# Antibody mutations against a Streptomyces WhiB family regulator

Target, a WhiB family transcriptional regulator from Streptomyces: MSETRGIATAQMPNWRTLAACADVVDPDVMFPKPSDAAGTARAKAVCSHCPVRDLCLADALADEGGKTKDRRHGVLGGLTPAQRYGLYNRLRMRQKKQAAA

Starting antibody Fv, numbered sequentially along each chain: VH: EVQLQQSGAELVRPGASVKLSCKASGYTRGLPFTHWVKQTPVHGLEWIGAINTKRGSTVYNQKFKGKATLTADISSTTAYMELRSLTSEDSAVYFCISPPLETIMDYWGQGTTLTVSS VL: DIVMTQSPSSLAVSAGEKVTLSCKSSQSDLIWELDPKPLAWYQQKPGLSPTLLIYWASKRASGVPDRFTGSGSGTDFTLTITSVQAEDLAVYYCKQSFSGVTFGGGTKLEIK

Modelled complex:
Amino acid sequence: MSETRGIATAQMPNWRTLAACADVVDPDVMFPKPSDAAGTARAKAVCSHCPVRDLCLADALADEGGKTKDRRHGVLGGLTPAQRYGLYNRLRMRQKKQAAA
Amino acid sequence: EVQLQQSGAELVRPGASVKLSCKASGYTRGLPFTHWVKQTPVHGLEWIGAINTKRGSTVYNQKFKGKATLTADISSTTAYMELRSLTSEDSAVYFCISPPLETIMDYWGQGTTLTVSS
Amino acid sequence: DIVMTQSPSSLAVSAGEKVTLSCKSSQSDLIWELDPKPLAWYQQKPGLSPTLLIYWASKRASGVPDRFTGSGSGTDFTLTITSVQAEDLAVYYCKQSFSGVTFGGGTKLEIK
Repeated sequence: MSETRGIATAQMPNWRTLAACADVVDPDVMFPKPSDAAGTARAKAVCSHCPVRDLCLADALADEGGKTKDRRHGVLGGLTPAQRYGLYNRLRMRQKKQAAA
Repeated sequence: EVQLQQSGAELVRPGASVKLSCKASGYTRGLPFTHWVKQTPVHGLEWIGAINTKRGSTVYNQKFKGKATLTADISSTTAYMELRSLTSEDSAVYFCISPPLETIMDYWGQGTTLTVSS
Repeated sequence: DIVMTQSPSSLAVSAGEKVTLSCKSSQSDLIWELDPKPLAWYQQKPGLSPTLLIYWASKRASGVPDRFTGSGSGTDFTLTITSVQAEDLAVYYCKQSFSGVTFGGGTKLEIK
């Protein structure tokens, strides 16, 4: 059982202090409604400047686990809840294929 | 209008240190991140690192750890990069980049030419 | 560590010609399955700072003429200029910004 979360945290334990979204004036910017294409683009633009985007996405996926998309919230790592759920499913399918080989 | 004004050209001797500055204006919510990039004819553009200017937190390209130190002064909206133990390999144009939050556009400073010569 | 490889390193074309610039990533599958893709193109004219040309692999930045088109799939990305103009003389860089920041080596475009 790997301590992947602990390894990433040990390498850069305060990465959240570099997160671009921590500095937006209105934190609701990162929680656009699914129907709000302009709001979604604005949130993704924040993440596009973030120097720790990869760590943010990895942390979000690990924290969310197998939650369905309605139990995921906000734009994290440049992805919407639906996009993170889709990525989670693709990762699971790859793990299943590797195990069956 | 968002502008990044970088400090002027530097001519320095090997072994010295230099501190380059990048002053921001036109940001309605203060200075956001500042990234630093090195440009040489041989290597093109190389990312040095970034600083969250409000919190002072930094991330570095491993190649530049120990060479570059990023700091910022939020009260003057100025980011700094110190380069230590200079060699001719540090001769380059250095850019700061500080994108406004919530938009995709980024803004580059005009560049600072550093020449390290004996 | 992600490496971005651009080709060709330089080229010269006549005004009005179509050019295609290549940018390839060393990194594997999952980063490039992201939507939008964390790839940008920059234009640097002689003596000037780089300016954003294309973001999210295919979106033009504000003020960029529609003759500039970004596209790509997998690890392979292209910038196409459909009718090169004299003012397009520049070095073009691709950039990934998902895991740190990495630029390609650049492609110098000259107009003969």

The structures are computed models, and every effect on binding described here comes from a calculation rather than an experiment.

## Round 1: VH R29H/P100Q and VL F98I

What happens when CDR-H1, CDR-H3 and CDR-L3 change together?

Prediction: The variant ranks level with the starting design, which remains the incumbent. VH His29 rests on target Val25 as arginine did, while VH Gln100 loses proline's backbone hydrogen bond to target His49. VL Ile98 gives up packing on target Asp54 and Leu57 but keeps the backbone bond to Asp54, which may matter more than the ring.

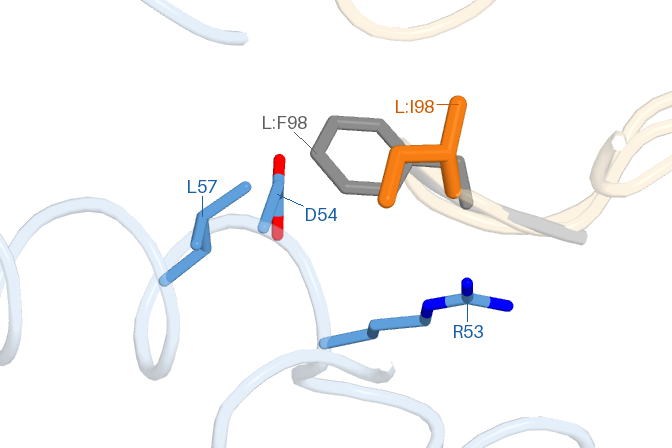
VL F98I beside target Arg53, Asp54 and Leu57, with the old side chain gray, the new one orange and target residues blue. These views use one predicted model apiece and draw its polar contacts as dashes; the discussion ignores those that don't recur across predictions.

## Round 2: VL L30E/L34Y

How do polar side chains fare in place of two CDR-L1 leucines?

Prediction: Binding is expected to stay about the same, so the incumbent stands. VL Glu30 trades packing on target Leu91 for a salt bridge to Arg94. VL Tyr34 reaches beyond target Leu79 to hydrogen-bond with Arg90 and the Gly86 and Leu87 backbone. Losses may offset this: VL Glu33 releases target Arg94, and VL Phe98 loses its backbone bond to target Asp54.

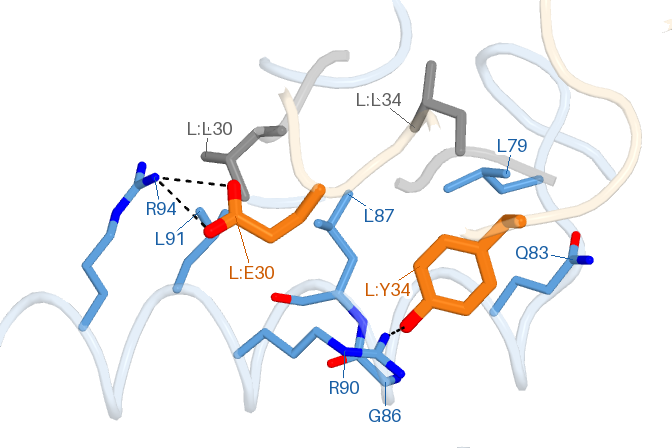
VL L30E/L34Y with target Leu79, Gly86, Leu87, Arg90, Leu91 and Arg94.

## Round 3: VL P36D/S97N

What do an aspartate in CDR-L1 and an asparagine in CDR-L3 bring?

Prediction: The pair is predicted to strengthen binding and becomes the incumbent. VL Pro36 only packed against target Lys44; aspartate adds a salt bridge to it and a hydrogen bond to Gln83, although neighboring VL Asp35 loses its backbone bonds to both. VL Asn97 bonds to the backbone of target Ser48, which serine only grazed. Charge pairing is a plausible benefit, but neither mutation is tested alone.

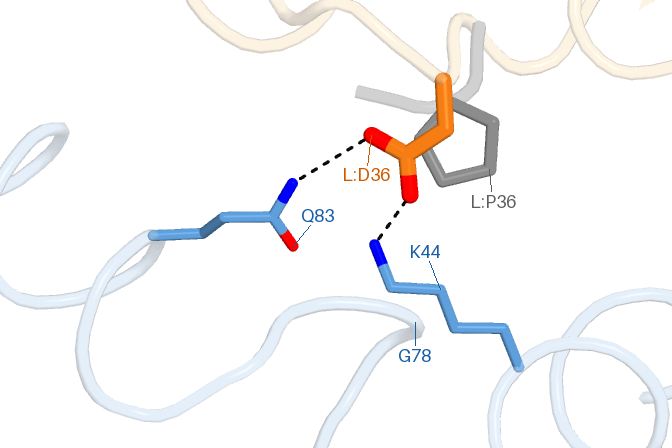
VL P36D near target Lys44, Gly78 and Gln83.

## Round 4: VL L30M

Does methionine differ from leucine at this CDR-L1 position?

Prediction: The ranking hardly moves, and leucine stays. Both side chains lie against target Leu87, Arg90, Leu91 and Arg94, suggesting that this helical face accepts either hydrophobic shape.

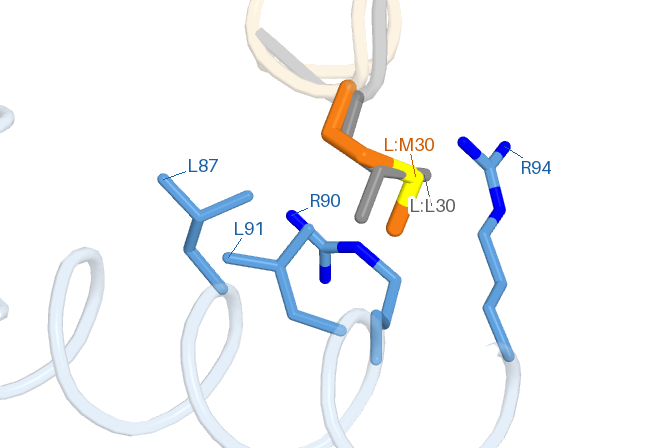
VL L30M against target Leu87, Arg90, Leu91 and Arg94.

## Round 5: VH F33Y

What does adding a hydroxyl to this CDR-H1 ring do?

Prediction: It is expected to help, and the mutation joins the incumbent. Like phenylalanine, VH Tyr33 packs on target Leu18, Ala20 and Pro51. It also hydrogen-bonds to the Leu18 backbone and, through its own backbone, to Asp23. VH Asn52 and Arg55 lose their polar links to target Asp23, but a ring that both packs and satisfies a backbone group apparently outweighs that.

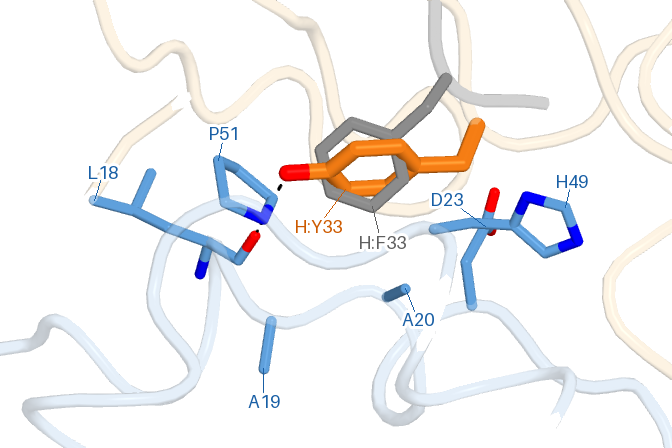
VH F33Y among target Leu18, Ala19, Ala20, Asp23 and Pro51.

## Round 6: VL P38Y

What follows from exchanging a CDR-L1 proline for tyrosine?

Prediction: The variant ranks lower and is set aside. Proline only skimmed target Arg53, whereas tyrosine packs on Ser48, Arg53 and Gly78 and bonds to the Gly78 backbone. Elsewhere, VH Asn52 and Arg55 regain target Asp23 as VH Tyr33 loses its bond to it. The added local contacts do not explain the decline.

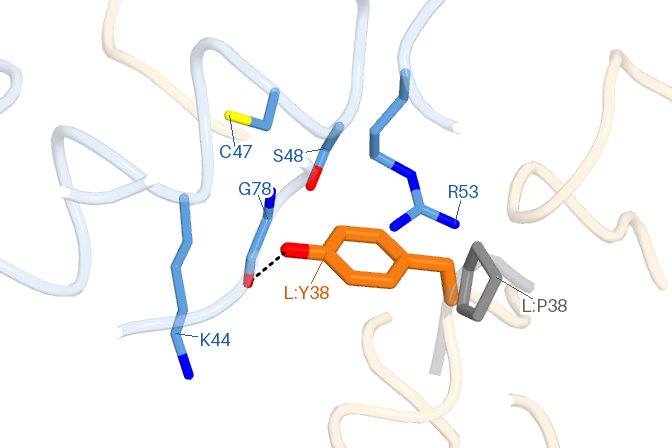
VL P38Y with target Ser48, Arg53 and Gly78.

## Round 7: VH I104F and VL F98L

What if CDR-H3 gains a ring while CDR-L3 loses one?

Prediction: The predicted effect is neutral, and neither is kept. VH Phe104 packs on target Lys44, Ala45 and Ser48, where isoleucine made only glancing contact. VL Leu98 keeps the backbone bond to target Asp54 but leaves Arg53 and Leu57, and VL Trp56 loses its bond to target Ser48. Gains and losses may cancel.

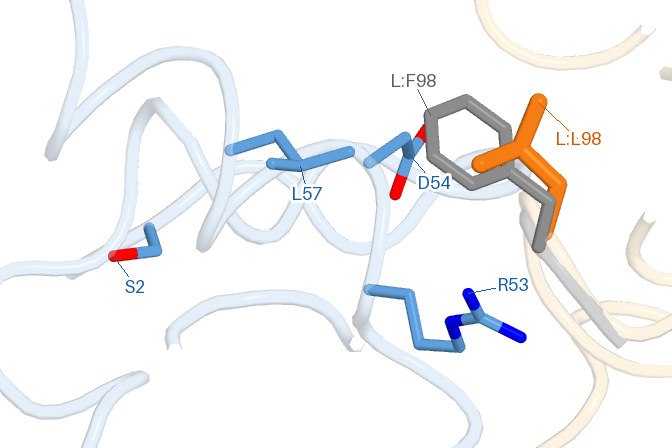
VL F98L near target Arg53, Asp54 and Leu57.

## Round 8: VH D106T and VL L34M

Does it matter if CDR-H3 sheds a charge and CDR-L1 takes a methionine?

Prediction: Little change in binding is expected, so the incumbent holds. VH Thr106, like aspartate, only brushes target His49. VL Met34 adds target Gln83 to the existing Leu79 contact, apparently too small a gain to register.

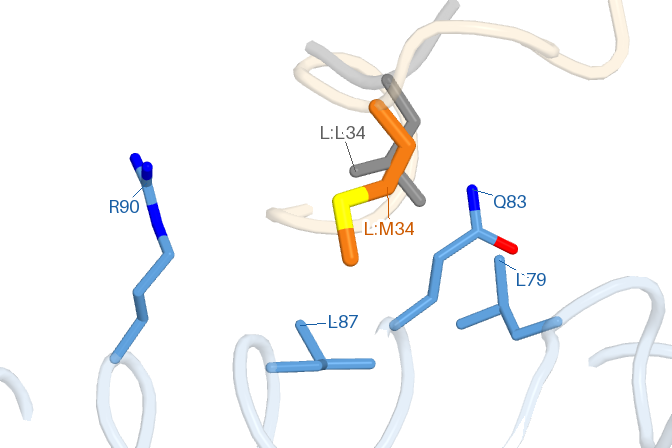
VL L34M beside target Leu79 and Gln83.

## Round 9: VH D106L and VL D36T

What comes of replacing two aspartates with uncharged residues?

Prediction: This is expected to hurt, and both aspartates stay. VH Leu106 now packs on target His49. VL Thr36 bonds to target Arg53 and the Gly78 backbone, but forfeits the Lys44 salt bridge and the Gln83 hydrogen bond. Losing the charge pair is a likely cause, though the leucine could contribute.

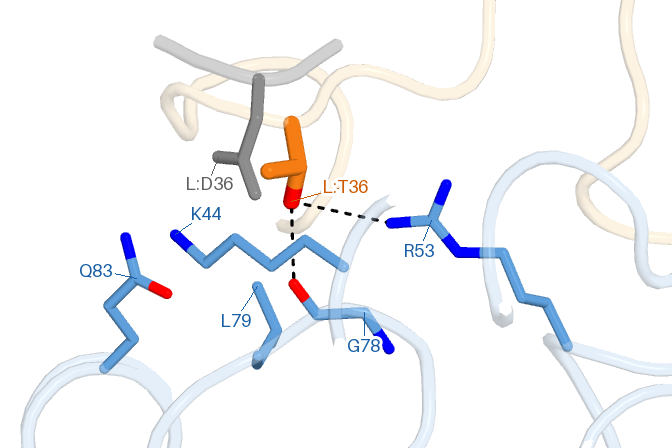
VL D36T with target Lys44, Arg53, Gly78 and Gln83.

## Round 10: VH I104P and VL N97S

How does a CDR-H3 proline fare alongside a return to serine in CDR-L3?

Prediction: The pair ranks about even with the incumbent and is not adopted. VH Pro104 stays marginal, near target Ala45 and His49. VL Ser97 makes the same bond to the target Ser48 backbone as asparagine, hinting that either small polar residue serves.

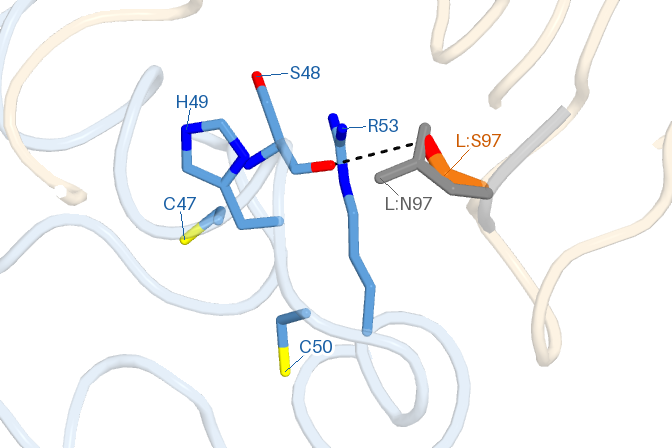
VL N97S beside target Ser48 and its neighbors Cys47, His49 and Cys50.

## Round 11: VL E33D

What is the effect of shortening this CDR-L1 acid?

Prediction: The predicted effect is negligible, and glutamate remains. VL Glu33 paired with target Arg90 and Arg94 in the starting model, but it has no stable target contact in the incumbent, and aspartate finds none either.

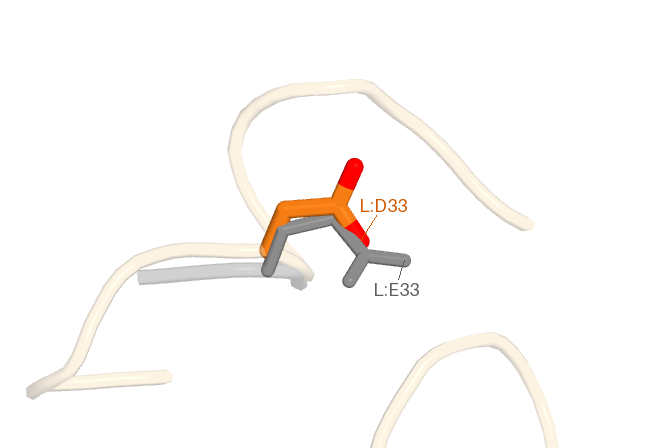
VL E33D, with no target residue close enough to be drawn.

## Round 12: VL S99P

How does CDR-L3 respond to proline in place of serine?

Prediction: The mutation is predicted to weaken binding and is dropped. VL Ser99 hydrogen-bonds to target Asp54. Proline still packs there but has neither a hydroxyl nor a backbone NH to donate, which probably accounts for the cost. VH His35 and Trp47 also lose their packing on target Pro51.

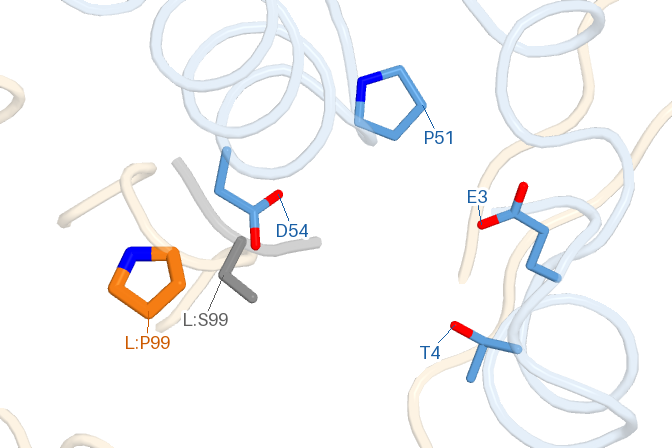
VL S99P near target Pro51 and Asp54.

## Round 13: VH E102T

What happens when this CDR-H3 glutamate becomes threonine?

Prediction: The variant ranks much as before, leaving the incumbent in place. Packing shifts from target Val29 to Arg42. The glutamate formed no salt bridge, which may be why its charge is dispensable.

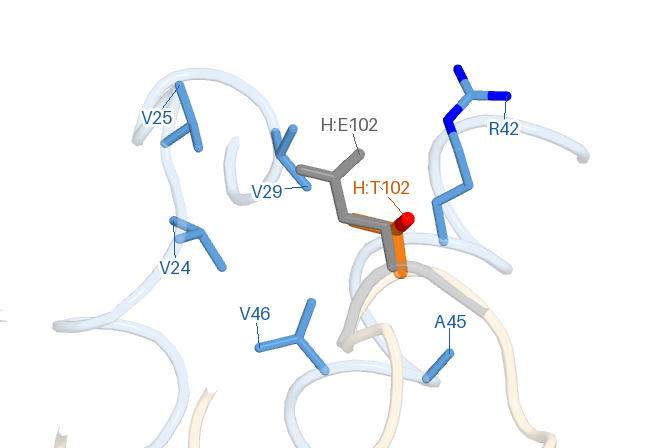
VH E102T with target Val29 and Arg42.

## Round 14: VH G56Q and VL P38Y/G100Q

How does the CDR-L1 tyrosine fare when two glycines also become glutamine?

Prediction: The predicted effect is positive, and all three enter the incumbent. VL Tyr38 again bonds to the target Gly78 backbone and packs on Ser48 and Arg53, now also reaching Lys44 and Cys47. VL Asn97 gains a bond to the target Cys47 backbone.

VH Gln56 in CDR-H2 has no lasting target contact, and VL Gln100 in CDR-L3 simply keeps glycine's backbone bond to target Pro51. Since tyrosine alone ranked lower, the gain belongs to the combination. The glutamines might restrict loop flexibility, but the contacts do not establish that.

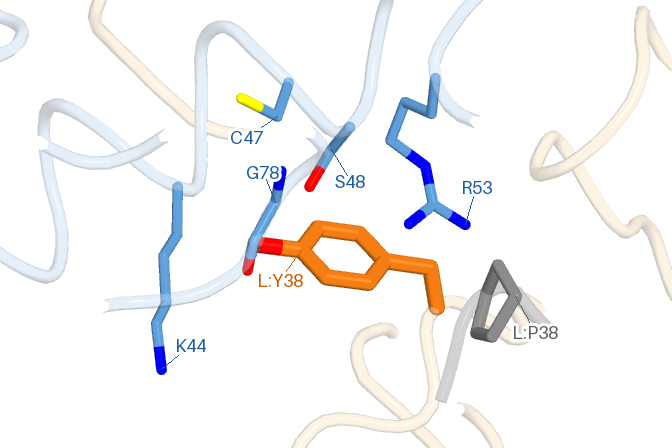
VL P38Y with target Lys44, Cys47, Ser48, Arg53 and Gly78.

## Round 15: VL S99L/V101S

What if a polar and a hydrophobic position in CDR-L3 trade character?

Prediction: The predicted effect is strongly negative, and the incumbent stays. VL Leu99 offers target Asp54 only a backbone bond, while VL Ser101 abandons valine's packing on target Pro51. VH His35 also loses its bond to the target His49 backbone. Each new side chain seems poorly matched to its partner, though their shares of the loss are unknown.

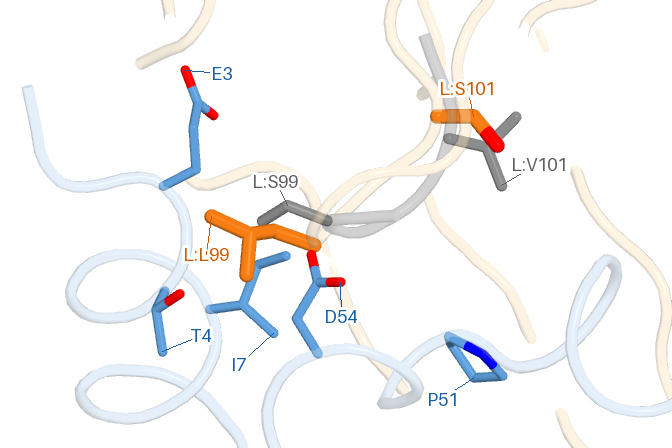
VL S99L/V101S near target Pro51 and Asp54.

## Round 16: VH H35L/A50L and VL S99P

What do leucines in CDR-H1 and CDR-H2 do together with the CDR-L3 proline?

Prediction: The variant ranks far lower and is discarded. VH Leu50 gains packing on target Pro51, but VH Leu35 loses histidine's contact with Pro51 and its bond to the His49 backbone. VL Pro99 scarcely reaches target Asp54. Proline was already unfavorable alone, and removing another hydrogen-bonding side chain plausibly deepens the loss.

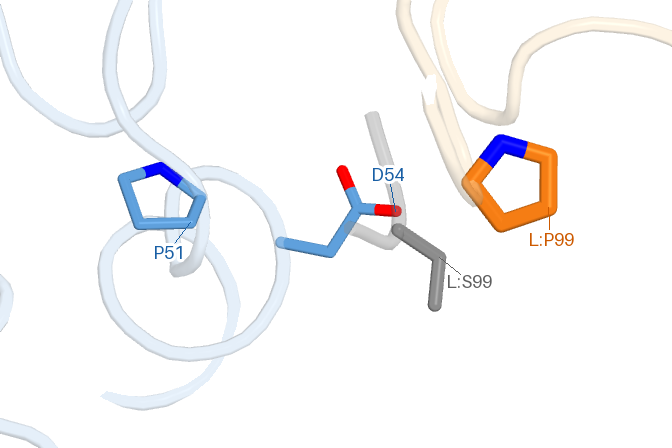
VL S99P beside target Pro51 and Asp54.

## Round 17: VH E102R/T103Y and VL Q100Y

How are larger side chains received in both CDR3 loops?

Prediction: They are expected to hurt and are not retained. VH Arg102 keeps target Val29 but leaves Arg42, possibly through charge repulsion. VH Tyr103 preserves the backbone bond to target His49, and VL Tyr100 preserves the one to target Pro51 while adding contact with Met12. VH Leu101 loses packing on target His49. No single mutation can be blamed.

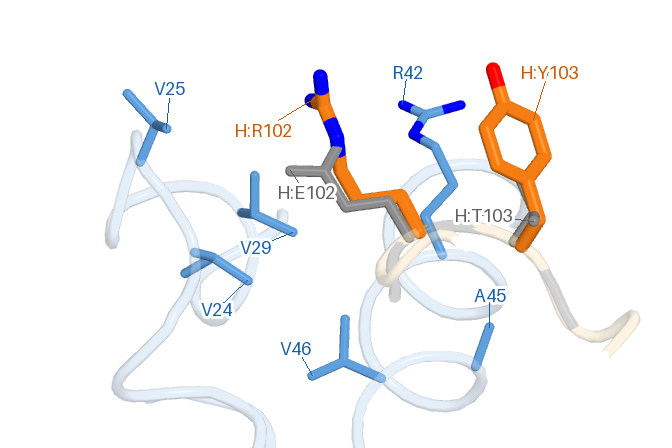
VH E102R/T103Y near target Val29, Arg42 and Val46.

## The resulting design

The round 14 design is best overall, carrying VH F33Y/G56Q and VL P36D/P38Y/S97N/G100Q. It ranks far higher than the start, with a confidently modelled interface.

Its sequence: VH: EVQLQQSGAELVRPGASVKLSCKASGYTRGLPYTHWVKQTPVHGLEWIGAINTKRQSTVYNQKFKGKATLTADISSTTAYMELRSLTSEDSAVYFCISPPLETIMDYWGQGTTLTVSS VL: DIVMTQSPSSLAVSAGEKVTLSCKSSQSDLIWELDDKYLAWYQQKPGLSPTLLIYWASKRASGVPDRFTGSGSGTDFTLTITSVQAEDLAVYYCKQNFSQVTFGGGTKLEIK

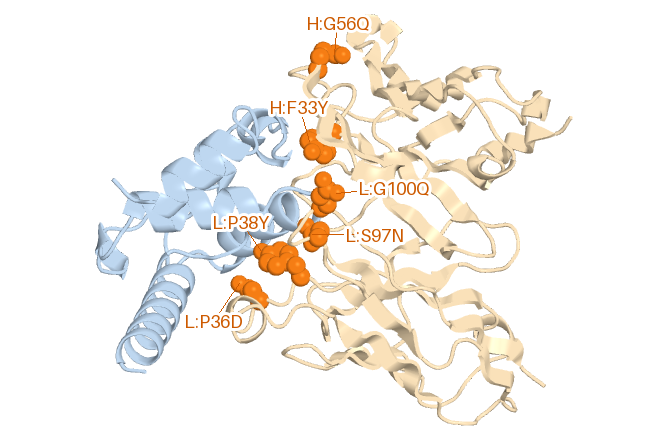
The whole final complex, with the target pale blue, the binder pale orange and side chains that differ from the start as orange spheres.

## What does this target want from a binder?

The predictions favor packing combined with hydrogen bonds to the target's backbone, especially from Cys47 to Asp54. They favor tyrosine at VH 33 against target Leu18 and Pro51, and serine at VL 99 for target Asp54. Evidence from combined mutations also supports aspartate at VL 36 facing target Lys44, histidine at VH 35 for the target His49 backbone, and valine at VL 101 on target Pro51. Tyrosine at VL 38 is favored only in the company of the two glutamines.

VL 30, 33, 34, 97 and 98 and VH 104 appear tolerant of the substitutions tried, and extra contacts alone do not ensure a higher rank. The models argue against proline at VL 99, against combinations that strip away the partners of target Lys44, His49, Pro51 or Asp54, and against enlarging VH 102, VH 103 and VL 100 together.